The target is the phage tail assembly chaperone protein, TAC: MQILKISIPELDKKPFQVPTSNKNVKEMYRYQLAVATLTNNITDENYAEQSLKLMDTSFDYLKDVLKLTDKQIKIIDEEMDLDGMQKIINKVSARLMGMSEEEADSLDSEETEAGE

The starting design is a 77-residue minibinder: QRFLTLAELREELRSGKDPDVPPRVISKFKEFVEFLADMEEAFLAGGSEAFEEDDPEMRELMKELFAELEEFERRQQ

A model of the two together, with the target as the first chain:
Amino acid sequence: MQILKISIPELDKKPFQVPTSNKNVKEMYRYQLAVATLTNNITDENYAEQSLKLMDTSFDYLKDVLKLTDKQIKIIDEEMDLDGMQKIINKVSARLMGMSEEEADSLDSEETEAGE
Amino acid sequence: QRFLTLAELREELRSGKDPDVPPRVISKFKEFVEFLADMEEAFLAGGSEAFEEDDPEMRELMKELFAELEEFERRQQ
């Protein structure tokens, strides 16, 4: 079992240590399934509710896999926006799927160099 | 234009005051599901991963995920 080192400097100076355990890989696939299912069930009547569920499910996934402290959860919730959380999700998921840190970073390295 | 923090975004979603906010959130997650669908072909087909194929729960999760991703793609037309 390999232990991934995942750098998310917004949350911690030290890289997160994430075992590629059966539990974490299943948690990632459970998350992916939940997101796909919620997205496929969107209607005109429920889109705000589904958006909240998608956000809450995403928080739960990150908390469980990264073992986030209450302080780190507060940083995400109060100092980051949706794009920031999505970048973290993408990096964690890509690393658990077997991508290198460089490959995972290239998925998230879209255009912007600085938020303004 | 001011970025909403996740706490502010949740409050906006609950209040429903800005009709542009829920579509933005949904659009971001649709992009993620599109990414998952694309990766399905690359990773499952090429598919050496850290965990073995003899895990029935993992097989069921992946089967269900594949079905949902196919449904998503079908809806995209």
């Amino acid at each position: 079992m390999q232990i991934l080192k995942i750098s998310i400097p917004e949350l911690d100076k030290k890289p997160f240590q994430v075992p590629t355990s059966n539990k974490n890989v299943k948690e990632m696939y459970r998350y992916q399934l939940a997101v796909a299912t919620l997205t496929n069930n969107i209607t005109d009547e429920n889109y705000a509710e589904q958006s909240l569920k998608l956000m809450d499910t995403s928080f739960d996934y990150l908390k469980d896999v990264l073992k986030l402290t209450d302080k780190q959860i507060k940083i995400i919730d109060e100092e980051m926006d949706l794009d920031g959380m999505q970048k973290i999700i993408n990096k964690v998921s890509a690393r658990l799927m077997g991508m290198s840190e460089e490959e995972a970073d290239s998925l998230d390295s879209e255009e912007t160099e600085a938020g303004e | 234009q001011r970025f909403l923090t996740l706490a502010e975004l949740r409050e906006e979603l609950r209040s429903g005051k800005d009709p542009d906010v829920p579509p933005r959130v949904i659009s971001k997650f649709k992009e993620f599901v599109e990414f998952l669908a694309d990766m399905e072909e690359a990773f499952l087909a090429g598919g050496s991963e850290a965990f073995e194929e003899d895990d029935p729960e993992m097989r069921e999760l992946m089967k269900e995920l594949f079905a949902e991703l196919e449904e998503f793609e079908r809806r995209q037309q």

The site is broad and mostly helical. Binder helix 1 lies against target L52, M55 and the stretch from I76 to M85. Helix 2 runs from target Y47 past V35 to M97, and helix 3 follows target K26 through N40. Nothing here is measured: the structures are computed, and each outcome reflects how a prediction model rates the mutant's interface. Edits always name binder residues.

## A50I and M58I

What do A50I in a loop and M58I in helix 3 do? The mutant ranks better and becomes the current lead. Binder I58 keeps methionine's contacts with target V25, K26 and Y29 and adds N22. Position 50 has no steady contact either way, so I58 is the likelier cause, though neither edit is tested alone.

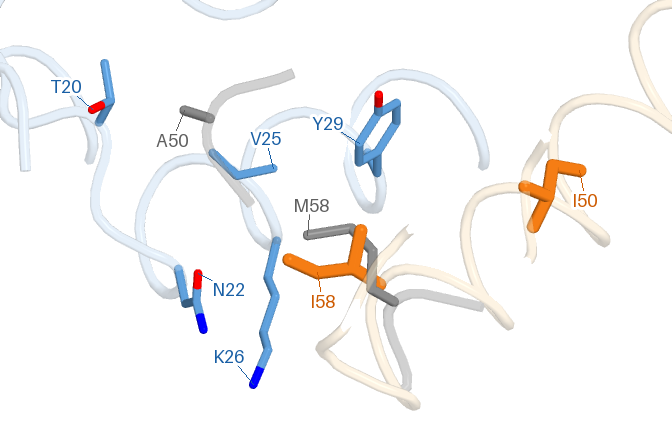
M58I and A50I with target N22, V25, K26 and Y29, showing old side chains in gray, new ones in orange and target residues in blue. In every panel, a dashed line is a polar contact in that particular model; the discussion ignores those that don't recur across predictions.

## D55S and M62P

How does the current lead take D55S and M62P? It falls far behind in the prediction. In the loop before helix 3, serine gives up aspartate's hydrogen bond to target N22 and salt bridge to K26. Proline still meets target Y29 but may distort helix 3, and binder I58 loses that tyrosine. Either edit could be responsible.

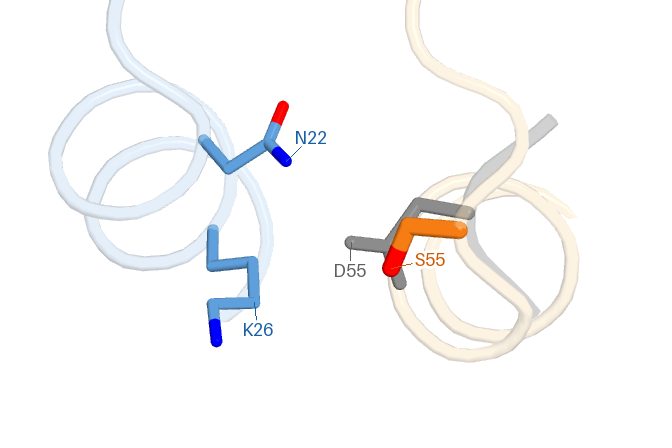
D55S beside target N22 and K26.

## T5H, P23L and V33N

What about T5H, P23L and V33N? They are predicted to be harmless, but bring no gain and are dropped. Histidine adds a hydrogen bond to the backbone of target E78, and leucine rests on target Y47 as proline does. Asparagine trades packing against target V35, A36 and T39 for a hydrogen bond to T39, so gains and losses may cancel.

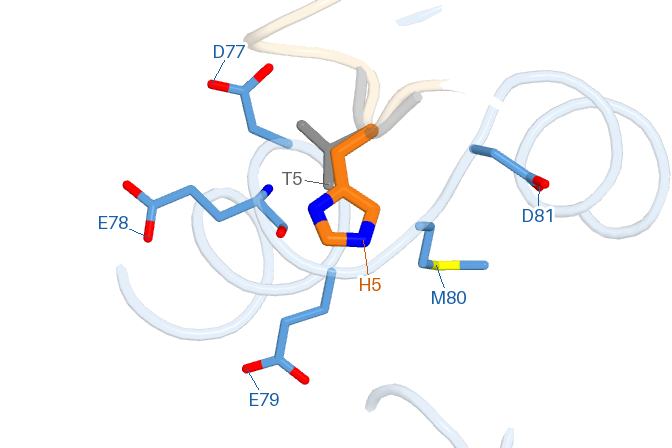
T5H near target D77 through D81.

## T5S, A7R and L13V

Do T5S, A7R and L13V, in and just before helix 1, make a difference? They come out ahead in the prediction, and all join the current lead. Arginine keeps the backbone hydrogen bonding to target D77 and adds a salt bridge to E78, a natural match for this acidic patch. Valine stays on target L52 while trading S51 for A48, and serine remains against target E78. The credit cannot be divided among them.

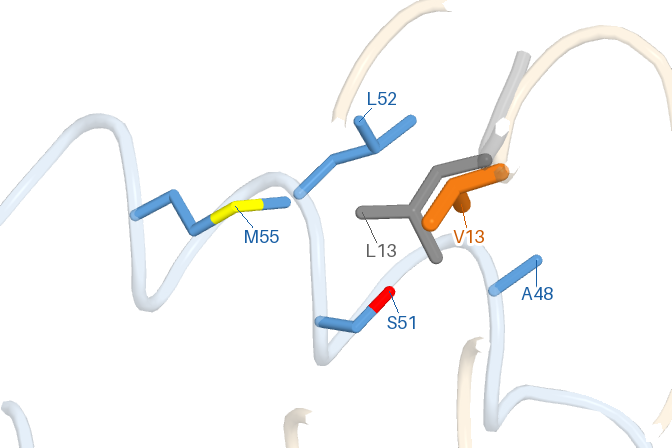
L13V among target A48, S51, L52 and M55.

## V25L, L36N and E71H

Where do V25L, L36N and E71H leave the design? It ranks worse. In helix 2, leucine keeps target S51 but loses valine's hydrophobic partners, target M55 and L82. Asparagine only grazes target Q32, against which binder L36 sits, while histidine stays on target N40. Poorer helix 2 packing is a plausible cause.

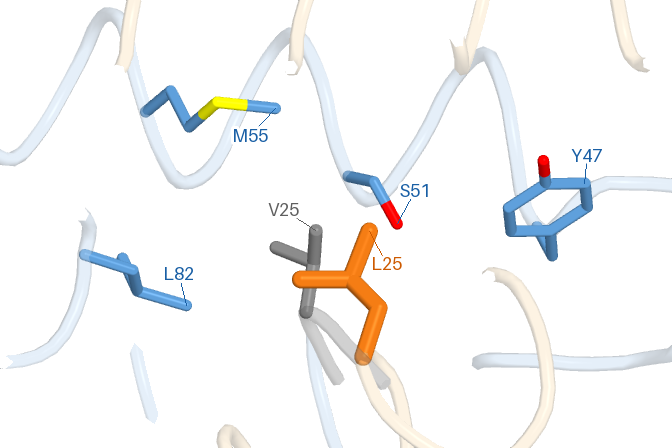
V25L with target Y47, S51, M55 and L82.

## P22Q, P23F and L69W

What happens with P22Q, P23F and L69W? The set is predicted to be harmful. Glutamine adds hydrogen bonds to target A48 and S51, phenylalanine keeps target Y47, and tryptophan hardly reaches the target. Nearby, binder V25 loses target L82 and binder I26 loses target Y47. Perhaps the prolines help position the start of helix 2.

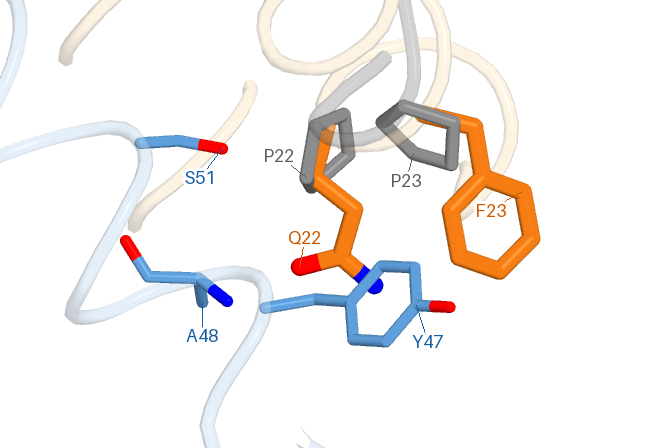
P22Q and P23F beside target Y47, A48 and S51.

## L61F and L65A

How does helix 3 respond to L61F and L65A? The mutant is far inferior by the score. Phenylalanine retains target K26, Y29 and R30, but alanine is too short to replace leucine against target Y29 and Q32. That lost packing is the likelier problem, although the bulkier ring may contribute.

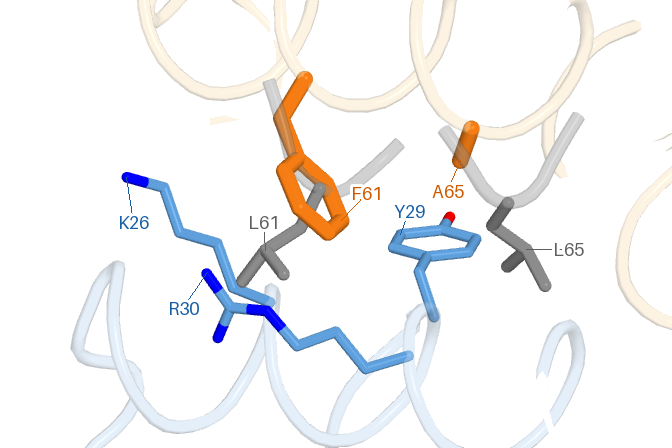
L61F and L65A with target K26, Y29 and R30, the old binder laid onto the new pose.

## D55I and E64S

What comes of D55I and E64S? They rank far worse, and the model cannot place the binder with confidence, so the new contacts are unknown. In the current lead, D55 bonds with target N22 and K26, and E64 lies against target L33. An isoleucine side chain offers neither a hydrogen bond nor a charge, which may explain the drop.

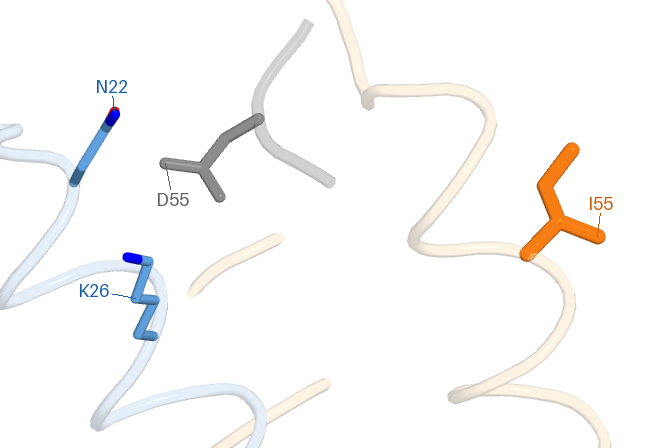
D55I near target N22 and K26, the mutant laid onto the earlier design's pose.

## I58L and M62Y

How do I58L and M62Y fare? They come out behind in the prediction. Both positions still touch target Y29, but leucine lacks isoleucine's contact with target N22, and binder D55 loses its hydrogen bond there. This suggests that holding target N22 matters, though the tyrosine may share the blame.

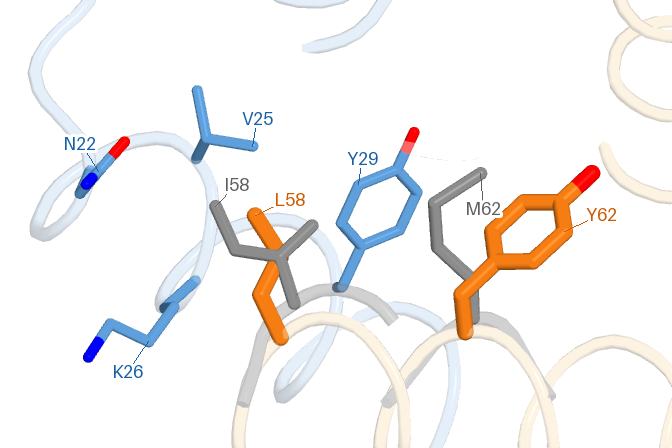
I58L and M62Y with target N22, V25, K26 and Y29.

## R7A, F35W and E64Q

Do R7A, F35W and E64Q shift the ranking? It stays about level, so the current lead stands. Alanine loses the salt bridge to target E78 but keeps the backbone bonds to D77. Tryptophan adds target S93 and A94 to M97 and L107, and glutamine stays on target L33. Either the salt bridge matters little or the gains offset its loss.

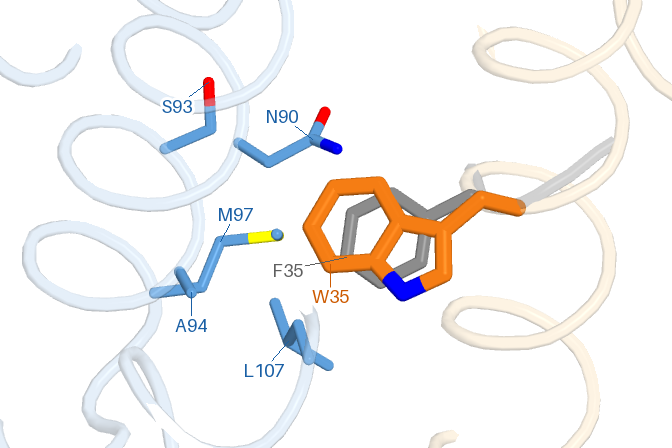
F35W among target S93, A94, M97 and L107.

## L9I, L36F and E64R

What follows from L9I, L36F and E64R? The prediction is roughly a tie, and the edits are not kept. Isoleucine retains target M55 and L82, and arginine retains target L33. Phenylalanine reaches past target Q32 to Y31 and V35, but binder F32 loses target Y31, so the packing may simply be redistributed.

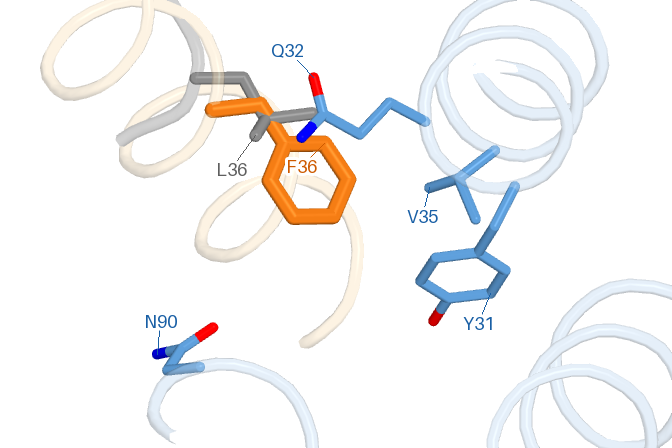
L36F beside target Y31, Q32 and V35.

## I26V and M39V

What if helix 2 is trimmed by I26V and M39V? The pair is predicted to be harmless, leaving the current lead in place. Binder V26 still reaches target I42, Y47 and S51. Binder V39 only brushes target M97, which suggests that methionine's fuller contact there is dispensable.

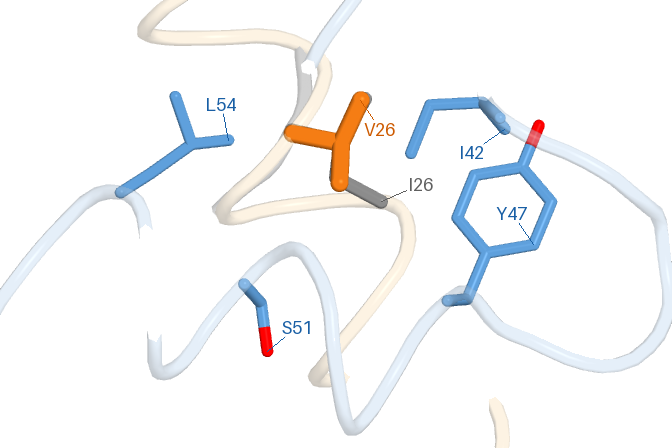
I26V with target I42, Y47 and S51.

## E64M, L65E and E68Y

How do E64M, L65E and E68Y play out in helix 3? They are predicted to be very harmful. Tyrosine keeps target L33 and T37 but forfeits the hydrogen bonds to N40, and methionine scarcely meets target L33. Binder E65 still touches target Y29 and Q32, but puts a charge where leucine's nonpolar surface probably fits better.

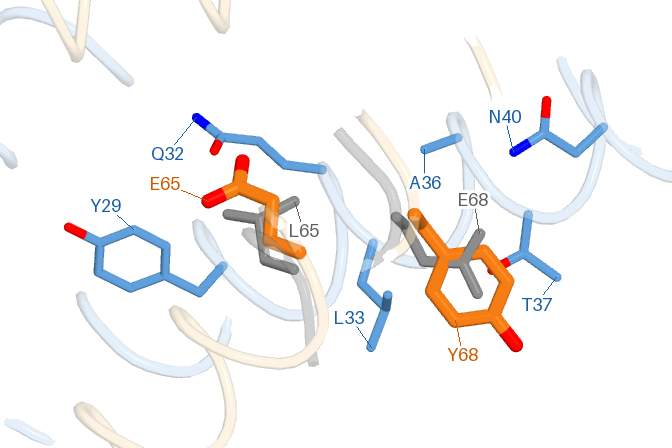
E68Y and L65E along target Y29, Q32, L33, T37 and N40.

## E64L and E71K

Does replacing glutamates through E64L and E71K matter? The mutant ranks about the same and is set aside. Leucine takes over the contact with target L33, and lysine the one with target N40. Neither glutamate forms a salt bridge with the target, which may be why their charge seems optional.

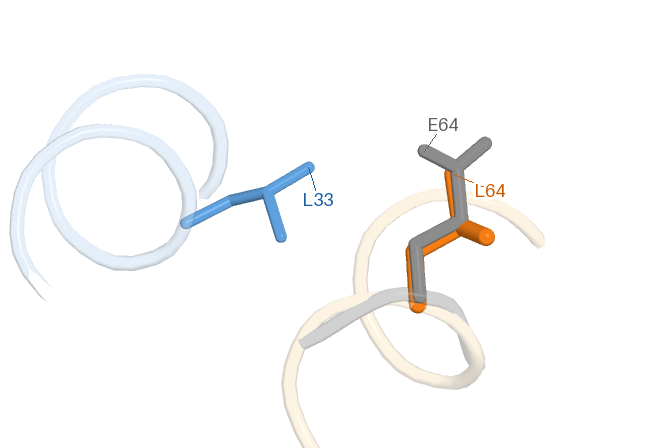
E64L next to target L33.

## L6R and I26M

What is the effect of L6R and I26M? By the score, the result is much inferior. Binder L6 nestles among target F59, I76, L82 and M85. Arginine forms salt bridges with target D56 and D77, but abandons most of that pocket and the backbone bond to M80, probably a poor trade. Methionine also loses target S51.

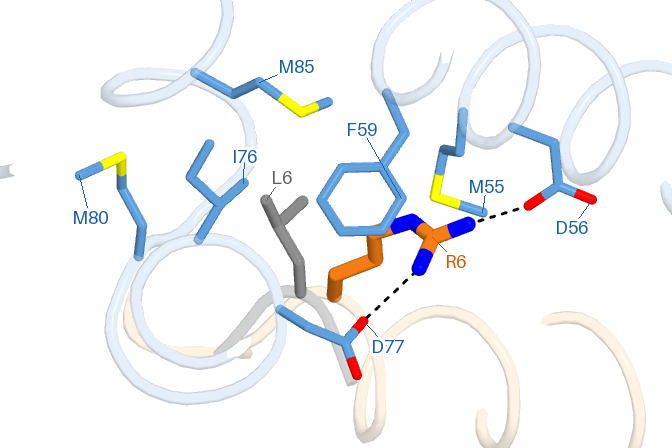
L6R amid target D56, F59, I76, D77, M80 and M85.

## V25F, M62P and E71D

Where does a mutant with V25F, M62P and E71D land? It comes out far behind in the prediction. Phenylalanine keeps target S51, M55 and L82, proline keeps target Y29, and aspartate only skims target N40. Those contacts explain little. Proline may again disturb helix 3, and binder D55 does lose its hydrogen bond to target N22.

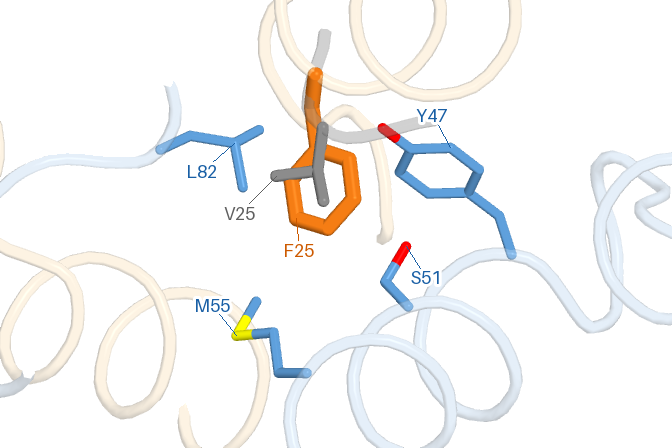
V25F with target Y47, S51, M55 and L82.

## The resulting design

The best design by prediction carries T5S, A7R, L13V, A50I and M58I, ranks better than the start and has a confidently modelled interface: QRFLSLRELREEVRSGKDPDVPPRVISKFKEFVEFLADMEEAFLAGGSEIFEEDDPEIRELMKELFAELEEFERRQQ

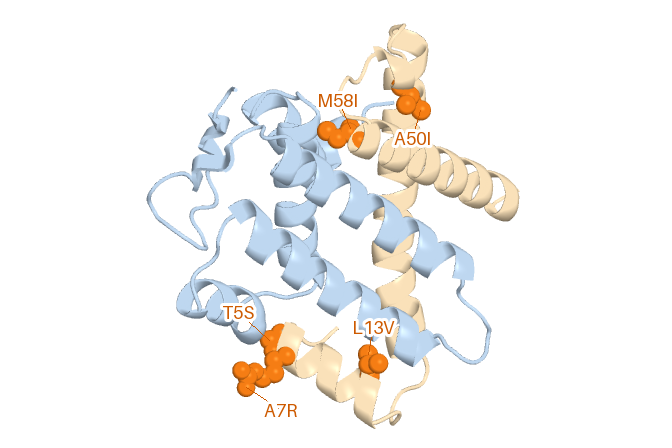
The whole complex, with the target pale blue, the binder pale orange and side chains that differ from the start as orange spheres.

## What TAC wants from a binder

Because every mutant combines edits, preferences at single positions are inferences. The predictions favor hydrophobic side chains of matching shape: leucine at binder position 6 in the pocket of target F59, I76, L82 and M85, valine at 25 against target M55 and L82, isoleucine at 58 beside target N22, and leucine at 65 on target Y29 and Q32.

They also favor polar anchors at both ends of helix 3, with binder D55 bonding to target N22 and K26, and binder E68 to target N40. Binder positions 7, 35, 39, 64 and 71 look more forgiving.

The changes to avoid, by these predictions, are a charge at binder position 6 or 65, a very small residue at 65, proline at 62 and the loss of D55. The prolines opening helix 2 may also be worth keeping. New hydrogen bonds or salt bridges do not appear to repay the loss of well-fitted hydrophobic packing.